# Substitutions in an antibody Fv against a bacterial WYL domain-containing protein

The target was a bacterial WYL domain-containing protein, possibly a single domain of it. The site spanned strands and neighboring loops that mix aromatic side chains with basic ones. All structures and binding outcomes described here were predicted by computation, and none came from an assay.

Target sequence: MLVPAEIFKAVLEGLLNQKSISITYHSPENEEESHREIDPYHLFNYRGTWHLIAYCHMRKGIRDFSLGRITEVKTLNEDFKKLKDFDKRDYFNSSFGIYKGQHLKNVTLRFSPVKPRWIKGQVWHKDQKAKTLRDGSLEISFPVSDFTEIKMEVLRHGDAVEVIKPKALRDLIREEAENILITY

Starting Fv: VH: EVQLLESGGGVVQPGGSLRLSCAASGFTLDDINMNWVRQAPGRGLEWVSAIDPFIDTTYYADSVKGRFTISRDNSKNTLYLQMNSLRAEDTAVYYCAKQGFFRSGGTLVNKIAYWGQGTLVTVSS VL: DIVMTQSPLSLPVTPGEPASISCRSSQSLLDDDGLSYLDWYLQKPGQSPQLLIYLVSNRLSGVPDRFSGSGSGTDFTLKISRVEAEDVGVYYCMQNVDLDATFGQGTRLEIK

Structure prediction before any mutation:
């Protein structure tokens, strides 16, 4: 599901600056919307869908928000303090439980500096490593057990993302892109 | 392994005070919401209080508000319930309970999942 | 405050027969994430409560598949397809749409 760039950017700014945000959130069960004040903790991708883990002040607890259901975001002038070591809790391991402990392959993705820096707060894997290059590009490295899900996620980003390694994944992305071109 | 061990229960007269303790192991108290839930003899479960580490806030059921205080000592990994102005209707087994995280599809949720053995508080004249 | 009402409060069952427990909330437990925040607990004799089913229908690991939950909004049901002696105890529904959780009165399941 596509997430408007302005929504993603505003969420990421709240996350990176540890600012509370106000969101308008669309219910999947009816056409009603809710307005929530939330403290962003993490963005993560689960099977191709972007999720925001945040403390929800309306519900007084951690909630998982699908970014595709956020229709409006406003940054609030309220700082919050993220719990120490929240990112290292075992429950984020279950969010990436698609890794089966088999032979893991390290993947390195490079995100274009032209796109917003909204990727920096993402958690793809608990052991991910990230660095910002001199031209503003962001590289993220992490292990996967196979290429099926990461291939789909890379393709979602179009030309905003390049697979740096491994070569096997680069080749899979190239092949898919060539097949898409042939269709048109 | 998550373990919760309540202590400090006993017999107390109406108007008295008592402090319950819950020693926690297998996790850090400031990582997730902690709760007190009570059960009067022969009666059902009643949520009493929670401490929310995310915004450093405490919550109370109306029946105990102003009389009970939940707190924690992170250095001892121990949760407390200070009970003042006790009444006969406060007689119950008091459970310490921890929330855990679970998944429903791609959605992460938290639920009260781990319970101690309980400690009995009897308020009688 | 969300009031949780269970029926029946006492449920004598012949071993091997089905059991059904109803739970009704005074307002919808459905949040905008499409989930209904209704859980089921079992308290066996002399034991602390244990979580059986969360978010209406999700069984915890180790809970037998003869237990199932259903419902939405304000009306929920816990079913046991064939009651066994180990199922004896008091069953509670609980809502936690907010932190301020509330429990139903409990349903005492007994072998008759």
């Amino acid at each position: 599901m596509l997430v408007p760039a302005e929504i993603f950017k505003a969420v990421l700014e709240g996350l990176l600056n540890q600012k509370s945000i106000s969101i308008t959130y669309h219910s999947p069960e009816n056409e009603e919307e809710s307005h929530r004040e939330i403290d962003p903790y993490h963005l993560f991708n689960y099977r191709g869908t972007w999720h925001l883990i945040a403390y929800c002040h309306m519900r007084k607890g951690i909630r998982d928000f699908s970014l595709g259901r956020i229709t409006e975001v406003k940054t609030l002038n309220e700082d919050f303090k993220k719990l120490k070591d929240f990112d290292k809790r075992d429950y984020f391991n279950s969010s990436f439980g698609i890794y089966k402990g088999q032979h893991l392959k390290n993947v390195t993705l490079r995100f274009s500096p032209v796109k917003p820096r909204w990727i920096k707060g993402q958690v793809w894997h608990k052991d991910q490593k990230a660095k910002t290059l001199r031209d503003g590009s962001l590289e993220i490295s992490f292990p996967v057990s196979d290429f099926t899900e990461i291939k789909m996620e890379v393709l979602r980003h179009g030309d905003a993302v390049e697979v740096i390694k491994p070569k096997a994944l680069r080749d899979l992305i190239r092949e898919e892109a060539e097949n898409i071109l042939i269709t048109y | 392994e998550v373990q919760l061990l309540e202590s400090g229960g006993g017999v107390v007269q109406p108007g008295g005070s008592l402090r319950l303790s819950c020693a926690a192991s297998g996790f850090t108290l400031d990582d997730i919401n902690m709760n007190w839930v009570r059960q009067a003899p022969g009666r059902g479960l009643e949520w009493v209080s929670a401490i929310d580490p995310f915004i450093d806030t405490t919550y109370y059921a109306d029946s105990v508000k102003g009389r009970f205080t939940i707190s924690r000592d992170n250095s001892k990994n121990t949760l407390y319930l200070q009970m003042n102005s006790l009444r006969a209707e406060d007689t119950a087994v008091y459970y310490c309970a921890k929330q855990g995280f679970f998944r429903s599809g791609g959605t992460l949720v938290n639920k009260i999942a781990y319970w101690g053995q309980g400690t009995l508080v009897t308020v009688s004249s | 405050d969300i009031v949780m009402t269970q029926s029946p409060l006492s449920l004598p069952v012949t071993p091997g027969e089905p059991a059904s427990i109803s739970c009704r909330s005074s307002q919808s437990l459905l949040d905008d994430d499409g989930l209904s925040y209704l859980d089921w607990y079992l308290q066996k004799p002399g034991q602390s409560p244990q979580l059986l089913i969360y978010l209406v229908s999700n069984r915890l690991s180790g809970v037998p598949d003869r237990f199932s939950g259903s419902g939405s909004g304000t009306d929920f049901t816990l079913k046991i397809s064939r009651v066994e002696a180990e199922d004896v105890g008091v069953y509670y529904c609980m809502q936690n749409v907010d932190l301020d959780a509330t429990f139903g009165q409990g349903t005492r399941l007994e072998i008759k």

Binder residues carry H: for the heavy chain or L: for the light chain, and target residues have no prefix. Numbering is sequential along each chain. Each trial was built on the running best, initially the starting Fv, and compared with it.

## 1. H:I55M

H:I55, in CDR-H2, packed against target Y55. When introduced into this binder, H:I55M was predicted to impair binding severely. No reliable pose emerged, so the new contacts were unknown. Flexible methionine may have fitted this spot less well than compact, branched isoleucine.

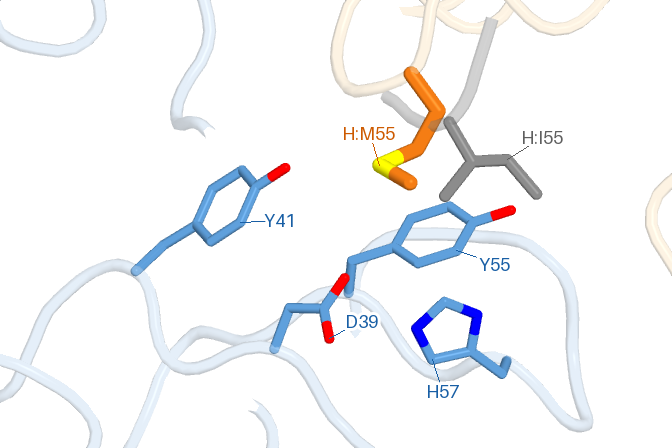
H:I55M near target Y41, Y55 and H57, with the old side chain gray, the new one orange and target residues blue. In every panel, a dashed line is a polar contact in that particular model; the text follows the consensus of the predictions, so the two can differ.

## 2. H:R103Y

H:R103, in CDR-H3, lay against S94 and S95 and hydrogen-bonded to S95. The H:R103Y substitution was roughly neutral for predicted affinity and was not kept. The tyrosine rested on Y46 and F96 instead, perhaps trading polar contacts for aromatic packing of similar value.

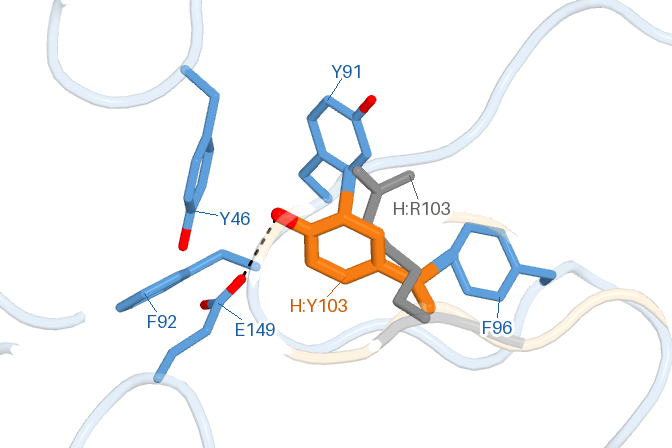
H:R103Y near target Y46 and F96, with the old binder laid onto the new pose.

## 3. H:R103F

The same arginine, with its contacts to S94 and S95, was changed to phenylalanine. The takeaway for H:R103F was that predicted binding improved, and this became the running best.

The ring packed against F44, Y46 and I98, and the H:G106 backbone gained a hydrogen bond to H51. H:L108 added packing on D64, while L:D32 left S27 and came near the like-charged E32. Phenylalanine probably suited the hydrophobic patch better than tyrosine because it has no hydroxyl to accommodate.

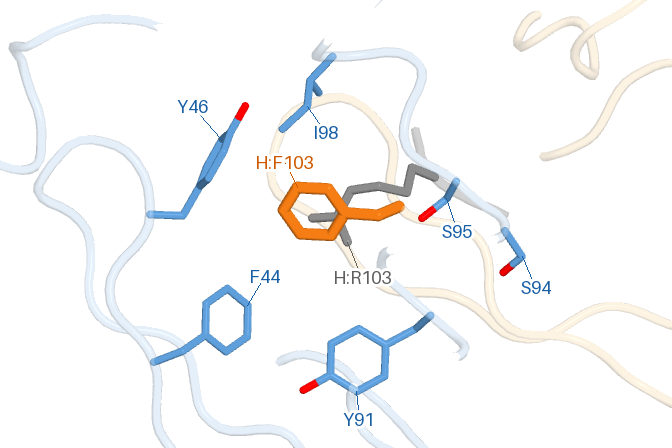
H:R103F near target F44, Y46, S95 and I98.

## 4. H:D31Y/H:F101A/L:D98F

H:D31 in CDR-H1 grazed L83 and D85, H:F101 in CDR-H3 packed against I62, F86 and Y91, and L:D98 in CDR-L3 formed a salt bridge with R59. With H:D31Y/H:F101A/L:D98F, the modelled association deteriorated sharply, and no dependable pose remained. Losing the ring or the salt bridge could have been costly, but no single substitution could be blamed.

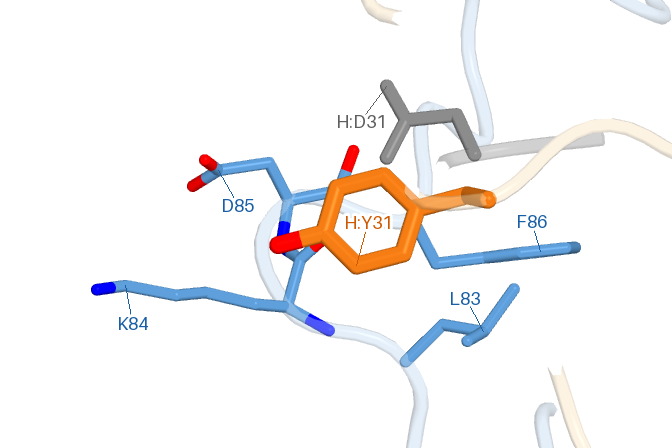
H:D31Y near target L83 and D85, with the variant laid onto the earlier design's pose.

## 5. L:V97L

L:V97, in CDR-L3, packed against R59 and hydrogen-bonded to R63 through its backbone. With L:V97L in place, the binder was predicted to roughly match the running best, which stayed unchanged. Leucine preserved both contacts, though H:L108 lost its packing on D64. A backbone hydrogen bond needs no particular side chain, which may explain the tolerance.

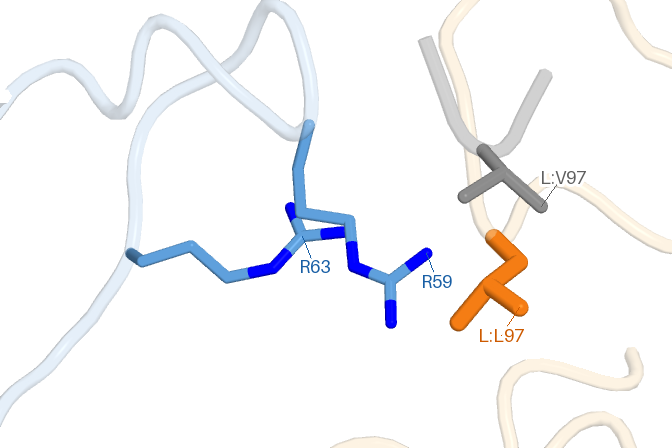
L:V97L beside target R59 and R63.

## 6. H:Y59N/H:K98F/H:F103W

H:Y59 in CDR-H2 lay against K60. In CDR-H3, H:K98 just reached D90, and H:F103 sat on F44, Y46 and I98. Once H:Y59N/H:K98F/H:F103W was made, the binder was expected to grip the target more loosely than the running best.

The asparagine only brushed Y55 and K60, H:F98 made no stable contact, and the tryptophan kept only Y46. The pose shifted, separating H:D52 and H:F54 from their bonding and packing with Y55. H:D30 gained a salt bridge to K84, which apparently did not offset the lost packing. Individual effects could not be separated.

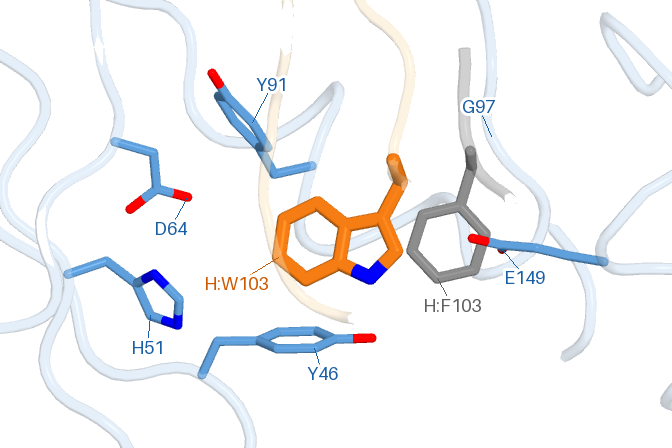
H:F103W near target Y46, H51 and Y91, with the old binder laid onto the new pose.

## 7. H:F101P

H:F101 packed against I62, F86 and Y91. Introducing H:F101P greatly impaired predicted binding and left no credible pose. Proline removes the aromatic ring and restricts the backbone, so lost packing, a distorted CDR-H3 or both may have been responsible.

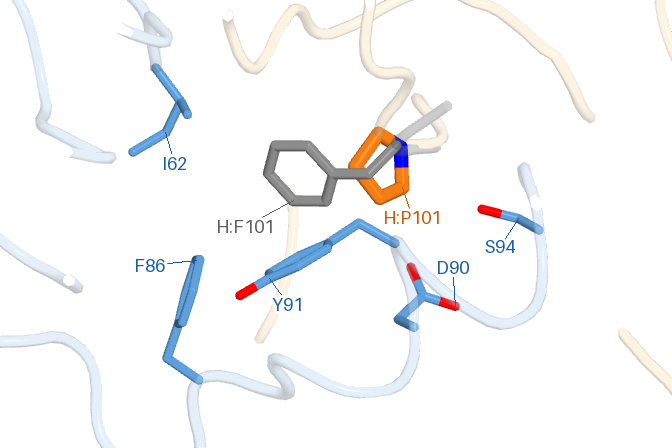
H:F101P near target I62, F86 and Y91, with the variant laid onto the earlier design's pose.

## 8. L:V97Y

L:V97 contacted R59 by packing and R63 through its backbone. The L:V97Y substitution reduced predicted affinity. Tyrosine kept both interactions and even added a hydrogen bond to R59. H:L108 lost its packing on D64, but that also happened with the neutral leucine, so the contacts did not explain the decline.

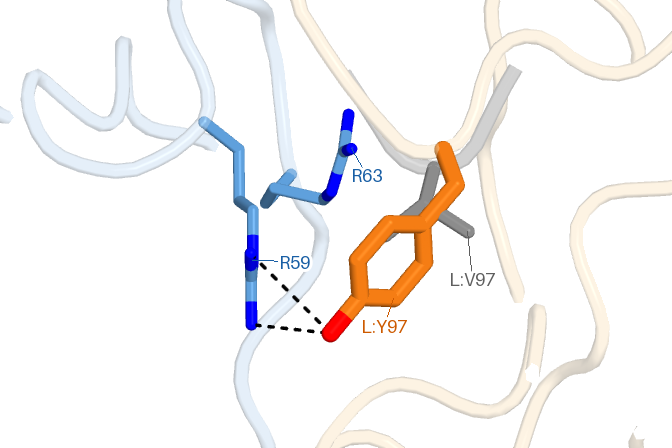
L:V97Y beside target R59 and R63.

## 9. H:D31H/H:T107N/L:D31Q

H:D31 lightly touched L83 and D85, and H:T107 in CDR-H3 rested on D64. L:D31, in CDR-L1, formed salt bridges with R36, R59 and R63. The takeaway for H:D31H/H:T107N/L:D31Q was a steep fall in predicted binding, with no trustworthy pose. Removing the charge that faced the arginines was a plausible cause, although this trial did not isolate it.

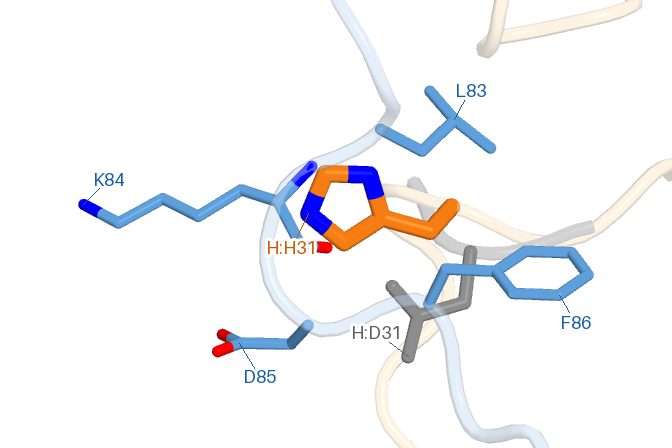
H:D31H near target L83 and D85, with the variant laid onto the earlier design's pose.

## 10. L:D31S

Here L:D31, the partner of R36, R59 and R63, was changed alone. With L:D31S, the modelled association deteriorated drastically, and the binder could not be placed with confidence. Serine is short and uncharged, so it cannot balance clustered positive charges as a carboxylate does. This suggested that the aspartate was an electrostatic anchor.

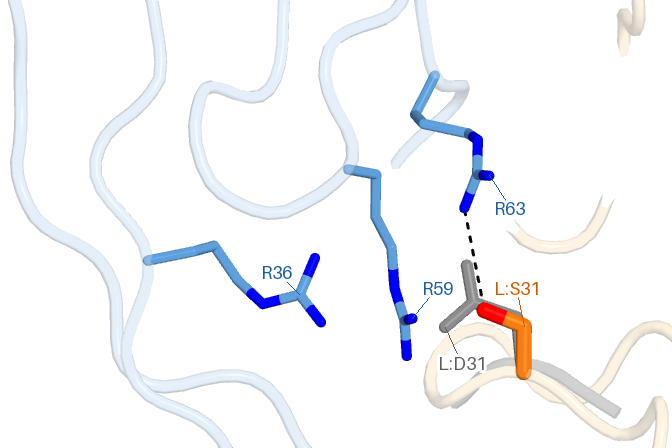
L:D31S near target R36, R59 and R63.

## 11. L:G34L

L:G34, in CDR-L1, made only glancing contact with P28 and E29. With L:G34L in place, the binder was predicted to underperform the running best. Leucine packed against both residues and L:D32 settled on Y25, but the H:G106 hydrogen bond to H51 and the H:L108 packing on D64 disappeared. The added bulk may have nudged the binder, costing contacts elsewhere.

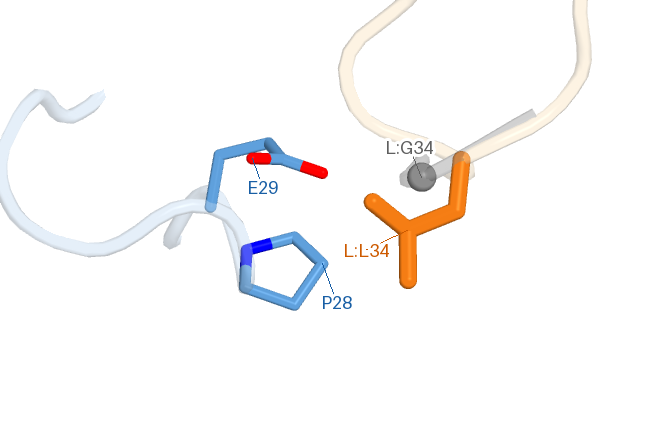
L:G34L beside target P28 and E29.

## 12. H:F101Y

H:F101 lay against I62, F86 and Y91. Once H:F101Y was made, the binder was expected to grip about as tightly as the running best, and the substitution was not kept. Tyrosine retained only the packing on F86. Set beside the proline result, this suggested that an aromatic ring with an ordinary backbone mattered more than its exact contacts.

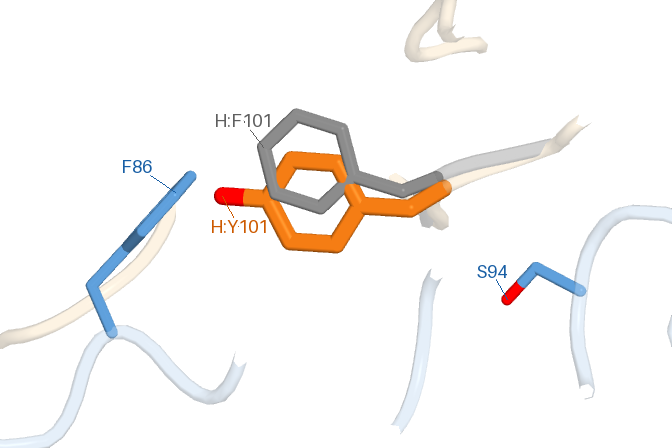
H:F101Y near target F86 and S94, with the old binder laid onto the new pose.

## 13. L:D98E

L:D98 formed a salt bridge with R59. Introducing L:D98E had little effect on predicted binding, so aspartate stayed. Glutamate kept the bridge and added packing on R59, while H:L108 lost its packing on D64. The flexible arginine could probably pair with an acid of either length.

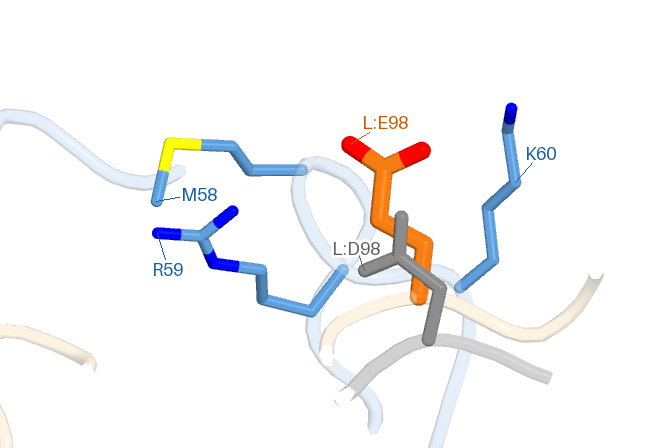
L:D98E near target M58, R59 and K60.

## 14. L:D32G

In the running best, L:D32 of CDR-L1 packed against S34 and sat close to target E32. The L:D32G substitution enhanced predicted affinity and was carried forward. Glycine only skimmed Y25, S27 and R36, and H:L108 lost its packing on D64. The gain probably came from relieving repulsion between the acids, perhaps helped by a more flexible loop.

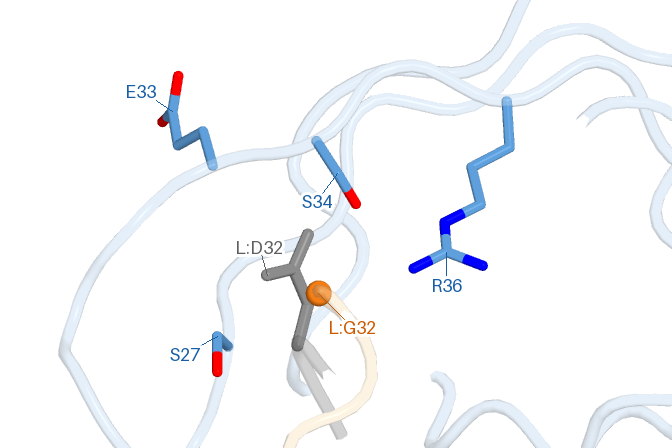
L:D32G near target S27, E33, S34 and R36.

## 15. H:N110T/L:V97L/L:L99F

H:N110 in CDR-H3 scarcely reached I62. In CDR-L3, L:V97 contacted R59 and R63, and L:L99 brushed R59 and K60. The takeaway for H:N110T/L:V97L/L:L99F was better predicted binding, and all were carried forward.

Threonine packed against I62, phenylalanine lay against K60, and leucine kept the valine's contacts. H:D31 lost packing on D85. A methyl group suits isoleucine, and a ring can cover the hydrocarbon stretch of lysine. Since L:V97L alone had been neutral, the other substitutions probably contributed, but neither was isolated.

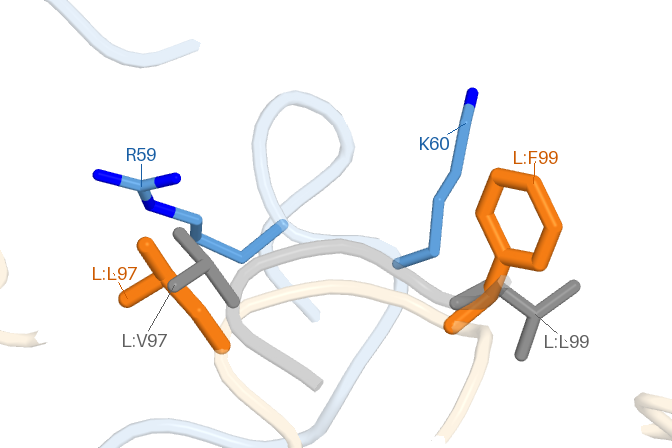
L:V97L and L:L99F near target R59 and K60.

## 16. L:S36T

L:S36, in CDR-L1, had no lasting contact with the target. With L:S36T, the modelled association improved, and this became the running best. Threonine made no stable contact either, but the backbones of L:D31 and L:G34 gained hydrogen bonds to N30. The branched side chain may have steadied the loop in a shape that presented those backbone groups.

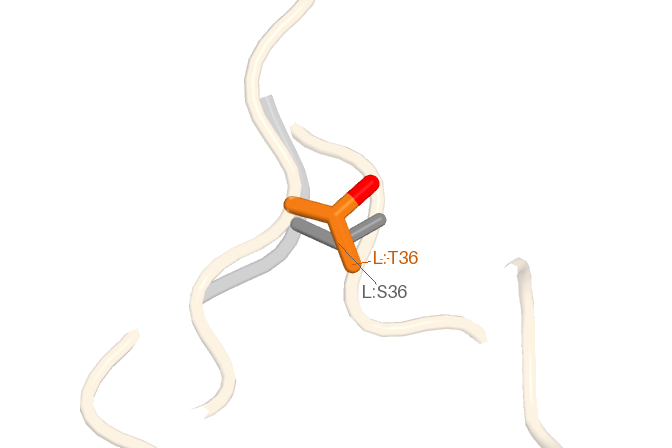
L:S36T, with no target residue close enough to be drawn.

## 17. H:F54V/H:I55Y/L:F99S

H:F54, in CDR-H2, packed against Y41, Y55, I62, L83 and F86. H:I55 touched Y55, and L:F99 lay against K60. With H:F54V/H:I55Y/L:F99S in place, the binder was predicted to fall short of the running best.

Valine reached only L83. The new tyrosine packed against target Y55 and H57 and hydrogen-bonded to D39, while serine bonded to the K60 backbone. H:D30 gained a salt bridge to K84, and H:D52 lost packing on Y55. The new polar contacts probably could not replace the buried ring, though the substitutions were only tested together.

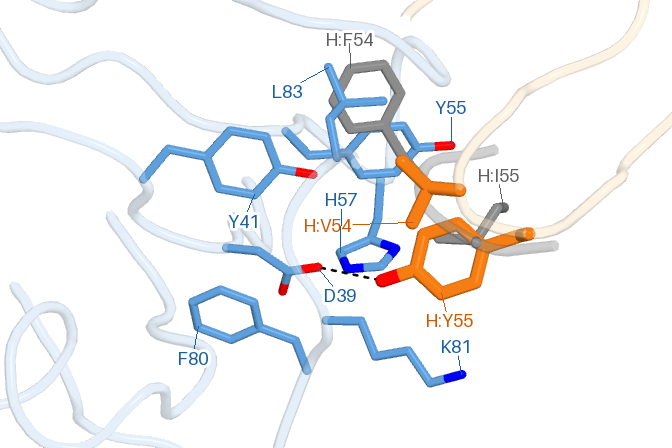
H:F54V and H:I55Y near target D39, Y41, Y55, H57 and L83.

## The final design

The overall best came from trial 16 and carried H:R103F/H:N110T/L:D32G/L:S36T/L:V97L/L:L99F. It was predicted to bind far better than the starting Fv, with a confidently modelled interface.

Final Fv: VH: EVQLLESGGGVVQPGGSLRLSCAASGFTLDDINMNWVRQAPGRGLEWVSAIDPFIDTTYYADSVKGRFTISRDNSKNTLYLQMNSLRAEDTAVYYCAKQGFFFSGGTLVTKIAYWGQGTLVTVSS VL: DIVMTQSPLSLPVTPGEPASISCRSSQSLLDGDGLTYLDWYLQKPGQSPQLLIYLVSNRLSGVPDRFSGSGSGTDFTLKISRVEAEDVGVYYCMQNLDFDATFGQGTRLEIK

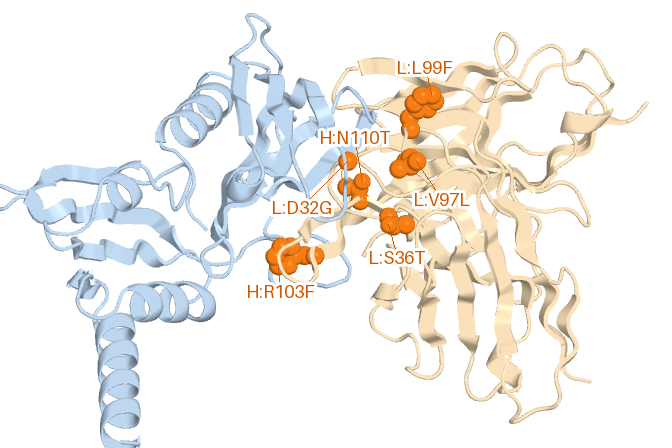
The final complex, with the target pale blue, the binder pale orange and side chains that differ from the start shown as orange spheres.

## What this target wants from a binder

The predictions favored aromatic heavy-chain side chains on the target's hydrophobic surfaces. Phenylalanine at H:103 suited F44 and Y46, and phenylalanine or tyrosine at H:101 suited F86. H:F54 filled the patch around Y41, Y55 and L83, although it was never changed alone. Isoleucine at H:55 and the unvaried H:L108 supplied aliphatic packing, while H:T110 and L:F99 were favored as part of a combination.

On the basic side, the predictions favored aspartate at L:31 facing R36, R59 and R63, and accepted either acid at L:98. Valine or leucine served at L:97. In CDR-L1, glycines at L:32 and L:34 and threonine at L:36 were preferred, with backbone groups bonding to N30.

The predictions argued against removing the charge at L:31, placing an acid near target E32, or using proline at H:101 or methionine at H:55. They also disfavored leucine at L:34 and tyrosine at L:97, where added contacts came with weaker predicted binding.